A helical minibinder against a mycobacterial ricin B lectin domain

The starting design was a 76-residue minibinder that laid its third and fourth helices across the surface loops of a ricin B lectin domain-containing protein from Mycobacterium. Binding was never measured, and every structure and outcome described here was computed.

The target sequence was: MSGSPLMTRVCRALAAVSTMLGVAAFSAGTAHADGPIQLKSRMGDFCLDAPSGSWFTPIVINPCNGTDFQRWNLTPDGQLESVAFPGNCLSEPGESWVSHLQGCLNWFTQKWTIQPNGQVTGDLSGCLTVLGGPDPGTWVSTRFCDGNIDQGWDSVP

The starting binder was: MHREEAIEILRALVRQEPDDLLREVLEAVENGGSDAEHERLYRRIYRRVQESDDLREQVIFRGALFAIEQAIQDRQ

Computed backbone of the complex, before any changes:
Amino acid sequence: MSGSPLMTRVCRALAAVSTMLGVAAFSAGTAHADGPIQLKSRMGDFCLDAPSGSWFTPIVINPCNGTDFQRWNLTPDGQLESVAFPGNCLSEPGESWVSHLQGCLNWFTQKWTIQPNGQVTGDLSGCLTVLGGPDPGTWVSTRFCDGNIDQGWDSVP
Amino acid sequence: MHREEAIEILRALVRQEPDDLLREVLEAVENGGSDAEHERLYRRIYRRVQESDDLREQVIFRGALFAIEQAIQDRQ
């Protein structure tokens, strides 16, 4: 079956559309379309926050402030690398009861998917969840995905 | 160095709680098992923690999760 001449023209048009949408494909390099993101809780004006680079420091929510402590690079491998602490990635609670930073391992405990419904799902156990609040410093962990607003996140610049 | 720390932790856990899964984890970390083997063991330990209503058991097996994470840091 020969490729039709119309298919060739449609491929060029799709390539042009893909080229115009290729600007959006830049985000496929390591992060979403415009580089680092904040993960804003749907519970209010609070963003996922890495207060320090230490693995024993809980990941929390704090009032959204646009700082590097609240900015994350979504890597091609599904990791969320802290902008404030390069080389450290959001990790599911292994030995701790809360989510934390750890050296980026490219390992299933650090693989996250930002779902269209607003859930941020980890490969190990569940959904990124605000544990109470929302108040400044409220801890974040993973919990069974139940659709509650404490598991809802928006990706914002 | 993280791997050596992991081995030390796991040996202490096995002494405290003689358990076939903990011994399997210790062996894998000592021998430098594959990422797939470490992930399989990690998921088994994690399931044990999640299903346990025994605080002592949870603490011991959470210690094993930490040790595996330390060993993984050294695989680079």

On the binder's third helix, Y42 rested against target W107, F108, T109 and L124. E39 and R43 also met target F108, and Y46 reached target L124 and S125. On the fourth helix, R62, L65 and F66 covered the target loop carrying G94, E95 and W97, while I68, I72, Q73 and R75 gathered around target L105 and W107. Each variant was compared with the baseline, the best design up to that point, and all swaps were in the binder.

The first variant, E69V, replaced a fourth-helix glutamate that only grazed target E95 and Q102. The swap was predicted to be helpful and entered the baseline. Valine packed against target Q102, binder Y42 gained contact with target G94 and a hydrogen bond to target E95, and binder R62 bonded to the backbone of target P93. Removing a negative charge near a target glutamate probably eased the approach to this loop.

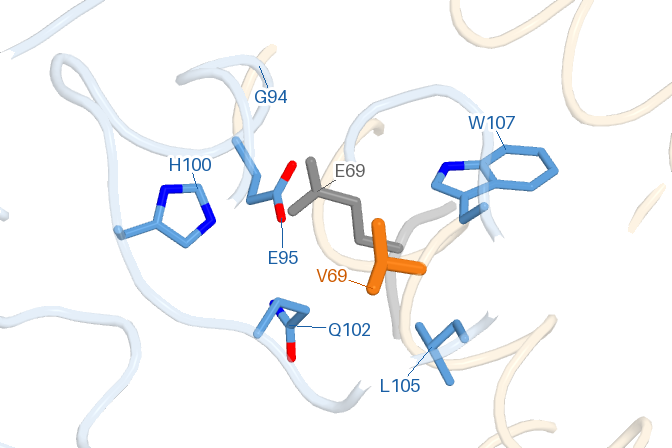
E69V is shown near target E95, Q102 and L105, with the old side chain gray, the new one orange and the target residues blue. Dashes in these pictures mark polar contacts in a single prediction; only those that persist from model to model count as bonds in the text.

E30R/L65E changed a second-helix glutamate with no lasting target contact and a fourth-helix leucine that lay against target G94 and E95. The pair was predicted to be very harmful, and the binder could no longer be placed with confidence. Position 65 was the likelier cause, since it belonged to the interface.

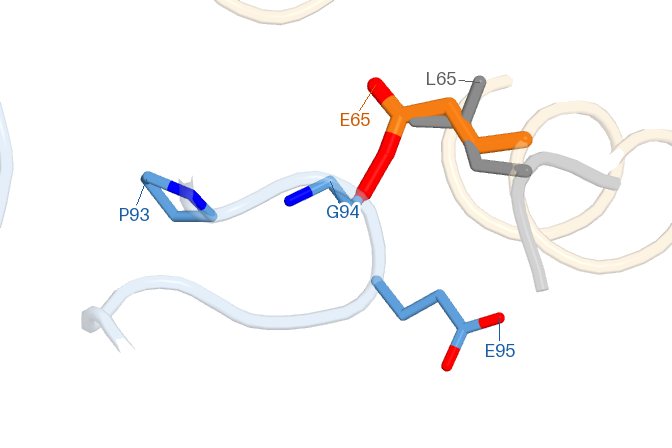
L65E is shown beside target P93, G94 and E95.

H38Y/L65E joined the same leucine swap to a change at a third-helix histidine that brushed target W107. This too was predicted to be severely harmful, leaving no reliable arrangement of the complex. Suspicion fell on the shared swap, although neither variant isolated it.

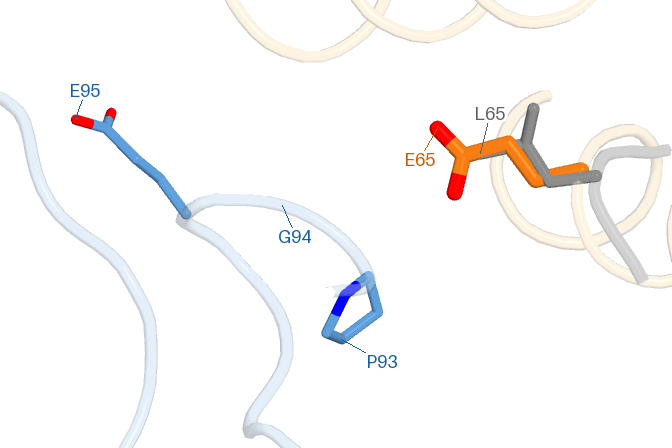
The L65E swap of this pair appears with target P93, G94 and E95.

V14I/Y46F/L65M altered a first-helix valine outside the interface, the tyrosine lying on target G94, L124 and S125, and the leucine on target G94 and E95. The set was predicted to be harmless but no improvement, so the baseline stood. F46 and M65 kept their predecessors' partners, I14 made no steady contact, and binder Y42 added a hydrogen bond to the backbone of target E95. Side chains of similar size and character could apparently do the same packing.

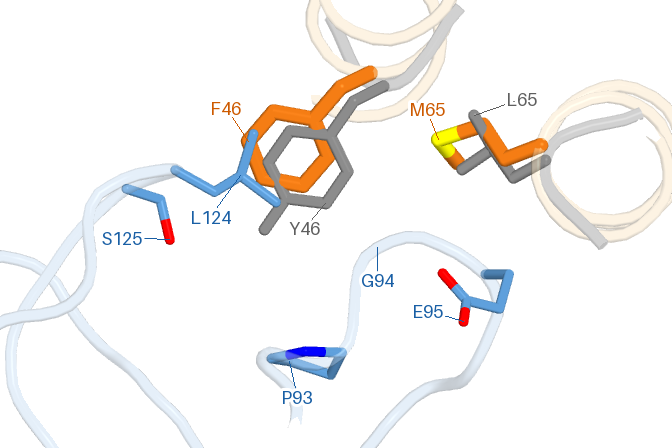
Y46F and L65M are shown with target G94, E95, L124 and S125.

L65G/R75G removed two fourth-helix side chains, the leucine on target G94 and E95 and an arginine at the edge of target W107. The predicted effect was very harmful, with no dependable placement of the binder. Lost packing may have been responsible, as may the tendency of glycine to loosen a helix.

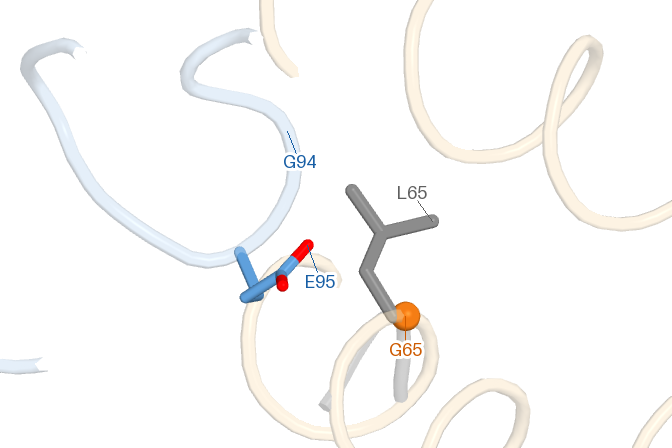
L65G is shown near target G94 and E95, with the variant laid onto the earlier design's pose.

L65E was then made alone, at the same contact with target G94 and E95. It was predicted to be strongly harmful and again left the binder's position uncertain, so this swap sufficed to explain both earlier variants that contained it. As this baseline sat, glutamate probably replaced a nonpolar contact with a charge repelled by target E95.

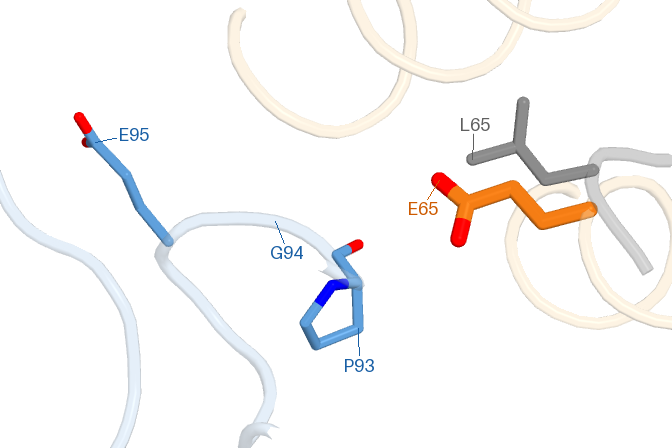
The single swap L65E is shown against target P93, G94 and E95.

D35K/Q50G/Q73L changed a third-helix aspartate that skimmed target W107, a glutamine on the same helix with no steady partner, and a fourth-helix glutamine resting on target L105. Together they were predicted to be helpful, and all three were carried forward. K35 lay against target W107 and hydrogen-bonded to the backbone of target L105 and N106, while L73 covered target G103 and L105. Binder F66 gained contact with target E95, though binder R43 and R62 lost bonds to the target backbone. Lysine's reach and leucine's nonpolar surface were both plausible contributors.

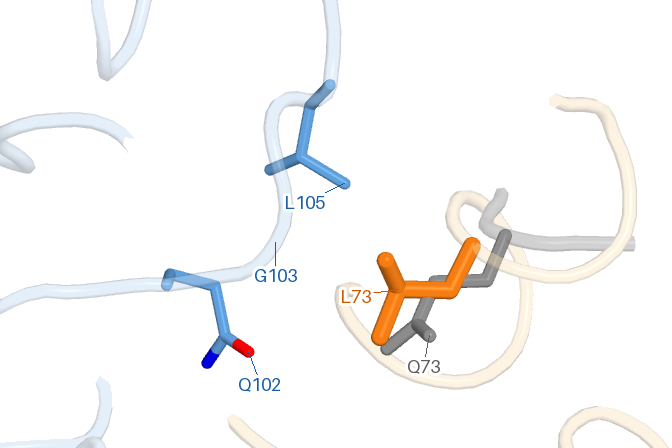
Q73L is shown with target Q102, G103 and L105.

L73H replaced the leucine that now covered target G103 and L105. It was predicted to be harmful. Histidine stayed on target L105 and hydrogen-bonded to target Q102, but binder K35 and Q76 lost bonds to the backbone of target N106 and L105, respectively, and binder F66 left target E95. The new polar contact seemingly did not repay the loss of leucine's fit.

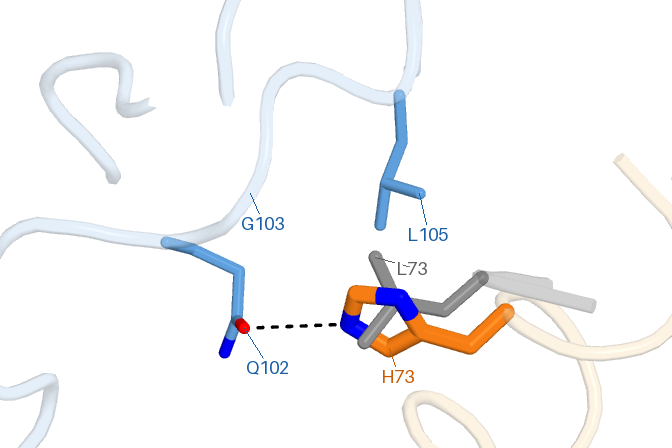
L73H is shown with target Q102, G103 and L105.

K35D restored aspartate in place of the lysine that met target W107 and the backbone of target L105 and N106. This reversal was predicted to be harmful. Aspartate made only glancing contact with target W107, probably because it is short and cannot donate hydrogen bonds to backbone carbonyls. The lysine therefore appeared to contribute in its own right to this baseline.

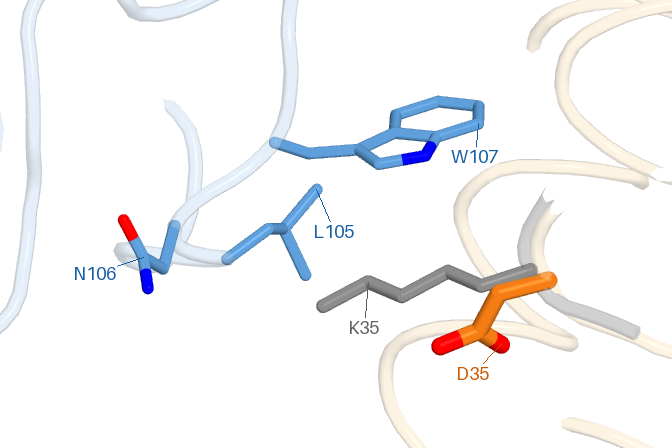
K35D is shown beside target L105, N106 and W107.

K35F/H38V/Q58V replaced that lysine, the histidine now packed against target W107, and a fourth-helix glutamine lying on target W97. The combination was predicted to be very harmful and gave no trustworthy model of the complex. Phenylalanine could not supply lysine's hydrogen bonds, and valine is short and a poor helix former, but the blame could not be apportioned.

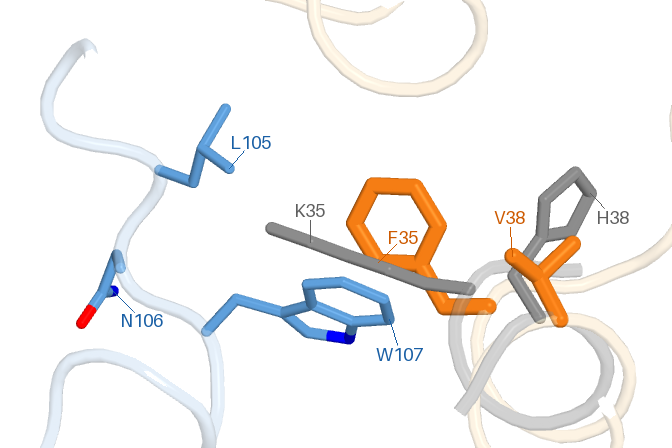
K35F and H38V are shown near target L105, N106 and W107.

In K35F/L65Q, the same lysine was changed along with the leucine on target G94 and E95. A severely harmful effect was predicted, and no confident placement emerged. The pair may have weakened separate patches at once, removing hydrogen bonds at one and nonpolar packing at the other.

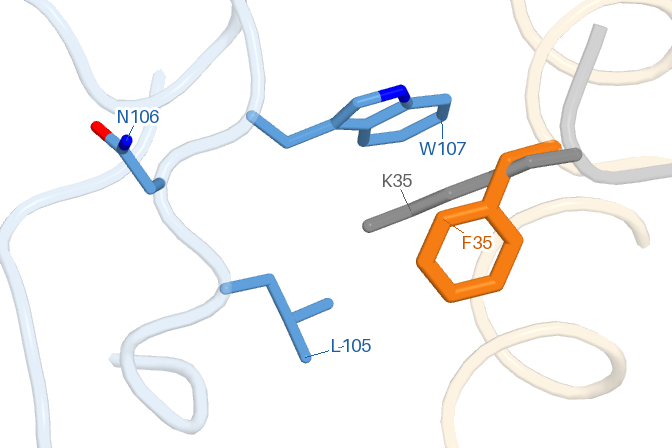
K35F is shown near target L105, N106 and W107.

I72A shortened a fourth-helix isoleucine that touched target L105 and W107. The swap was predicted to be helpful and was kept. Alanine still met target W107, binder E39 gained a hydrogen bond to the backbone of target F108, and binder Y46 came to rest on that residue. Some contacts lapsed, including the bond from binder K35 to target N106. Less bulk on the fourth helix may have let the third settle against target F108.

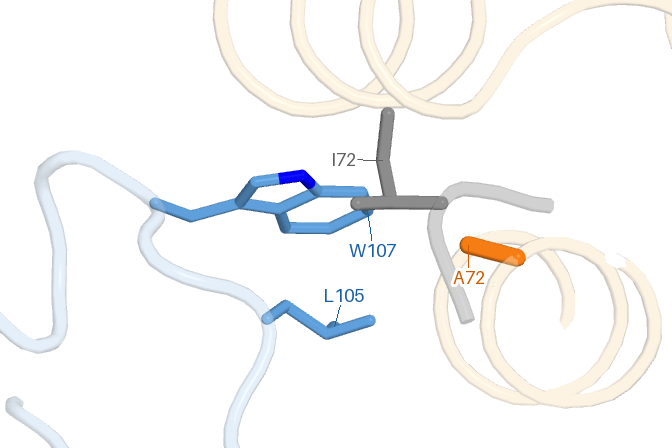
I72A is shown with target L105 and W107.

Q58M replaced the glutamine lying on target W97 and was predicted to be harmful. Methionine merely brushed target S96. Binder Y42 switched its hydrogen bond from target E95 to Q102, binder L65 left target G94, and binder E39 stopped packing against target F108. New contacts with target P93 and W107 apparently did not offset the losses.

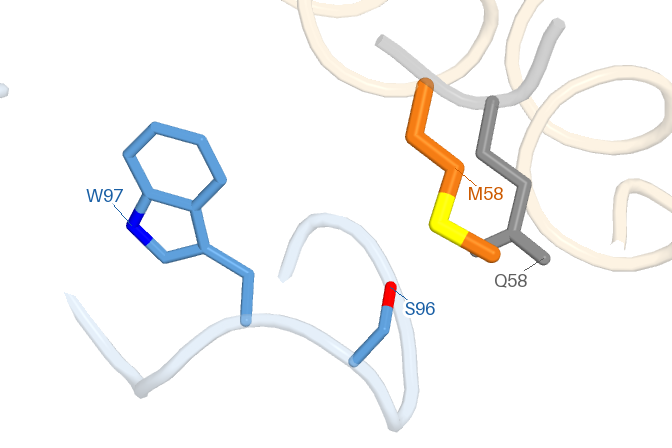
Q58M is shown beside target S96 and W97.

H38Y/Q58M/L65E changed the histidine on target W107, the glutamine on target W97 and the leucine on target G94 and E95. The combination was predicted to be helpful and became the baseline, although two of its swaps had been harmful alone. Y38 lay on target W107, M58 grazed target S96, and E65 now rested against target W55. Binder Y42 exchanged its hydrogen bond to target E95 for bonds to target Q102 and T109.

The glutamate at position 65 no longer contacted target E95, which may explain why it was tolerated. The swaps accumulated since its earlier tests, or the shift that accompanied Q58M, could have allowed this seating. No single swap could be credited with the gain.

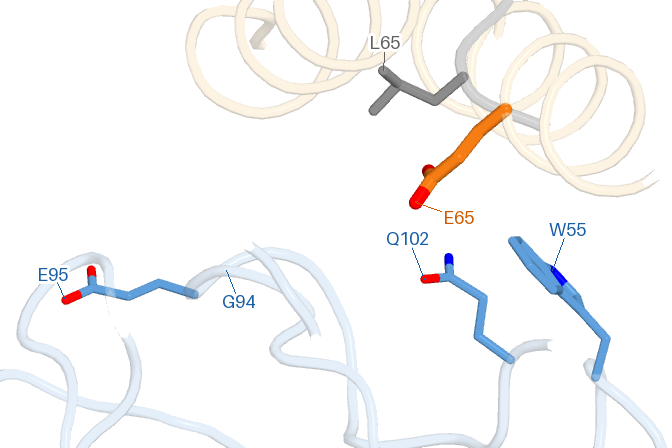
L65E is shown among target W55, G94, E95 and Q102.

I45L/R75A changed residues on the third and fourth helices, neither of which had a steady target contact in this baseline. The pair was predicted to be helpful and was carried forward. Neither new side chain engaged the target, while binder Y42 lost its bond to target T109 and binder Q76 its packing on target L105. The contacts did not explain the gain.

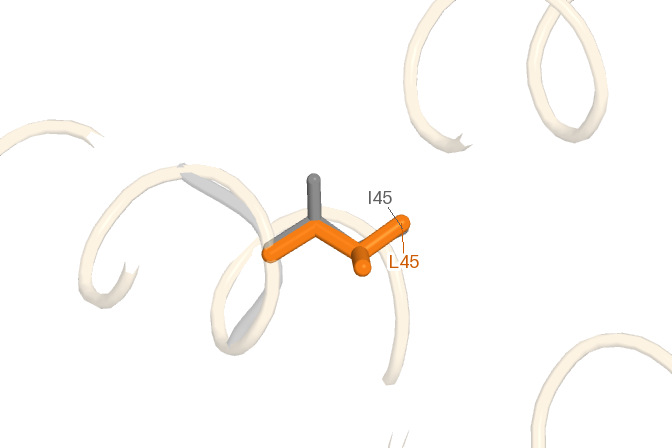
I45L is shown with no target residue close enough to be drawn.

G63A added a methyl group at a fourth-helix position without a lasting target contact. It was predicted to be harmless, with no gain, and was not kept. Alanine also stayed clear of the target, and its greater preference for helices brought no evident benefit.

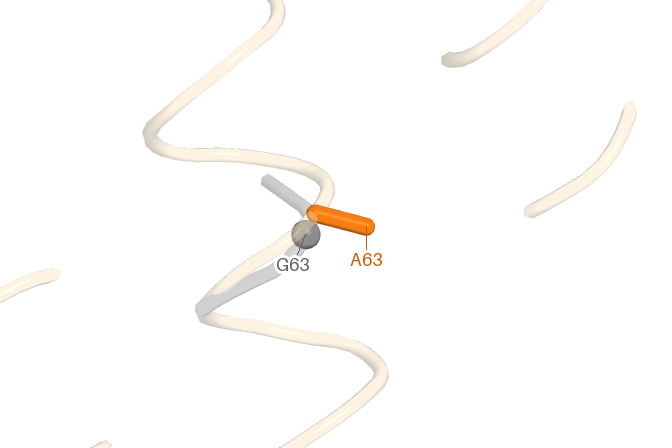
G63A is shown with no target residue near enough to appear.

K35D was tried again, at a lysine that now packed against target L105 and bonded to its backbone. This time the swap was predicted to be harmless, and the baseline was retained. Aspartate hydrogen-bonded to target W107, while binder Q76 lost its bond to the backbone of target C104. Lysine had already given up target N106, so there was probably less to lose, and the new bond may have compensated.

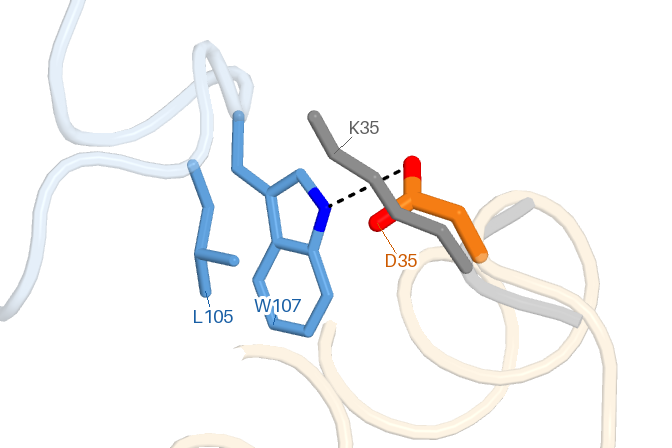
K35D is shown with target L105 and W107.

The best design carried D35K/H38Y/I45L/Q50G/Q58M/L65E/E69V/I72A/Q73L/R75A. It was predicted to be far better than the start, with a confidently modelled interface.

Its sequence was: MHREEAIEILRALVRQEPDDLLREVLEAVENGGSKAEYERLYRRLYRRVGESDDLREMVIFRGAEFAIVQAALDAQ

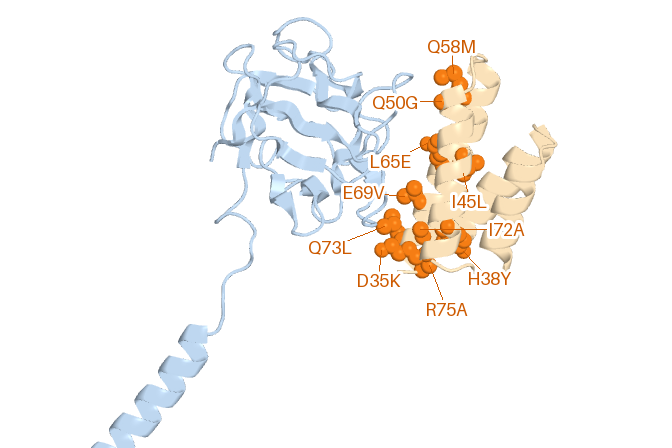
The final complex is shown with the target pale blue, the binder pale orange and the side chains that differ from the start as orange spheres.

The predictions favored a binder with an aromatic third helix and a compact, nonpolar patch on the fourth. Binder Y38, Y42 and Y46 together covered target P93, W107, F108, T109 and L124, supported by binder E39 and R43, and phenylalanine was tolerated at position 46 in an early baseline. Around target Q102, G103, L105 and W107, the preferred binder residues were valine over glutamate at 69, alanine over isoleucine at 72 and leucine over histidine at 73. Binder R62 and F66 met target W97 and W55, respectively. Position 35 was best served by a side chain able to hydrogen-bond to the target loop from L105 to W107, which lysine did in both settings compared and aspartate only in the later one.

The predictions disfavored methionine at 58 as a lone swap, paired glycines at 65 and 75, and the combinations containing phenylalanine at 35. While position 65 faced target G94 and E95, they favored leucine or methionine there and strongly disfavored glutamate, which was accepted only in a design that set it against target W55.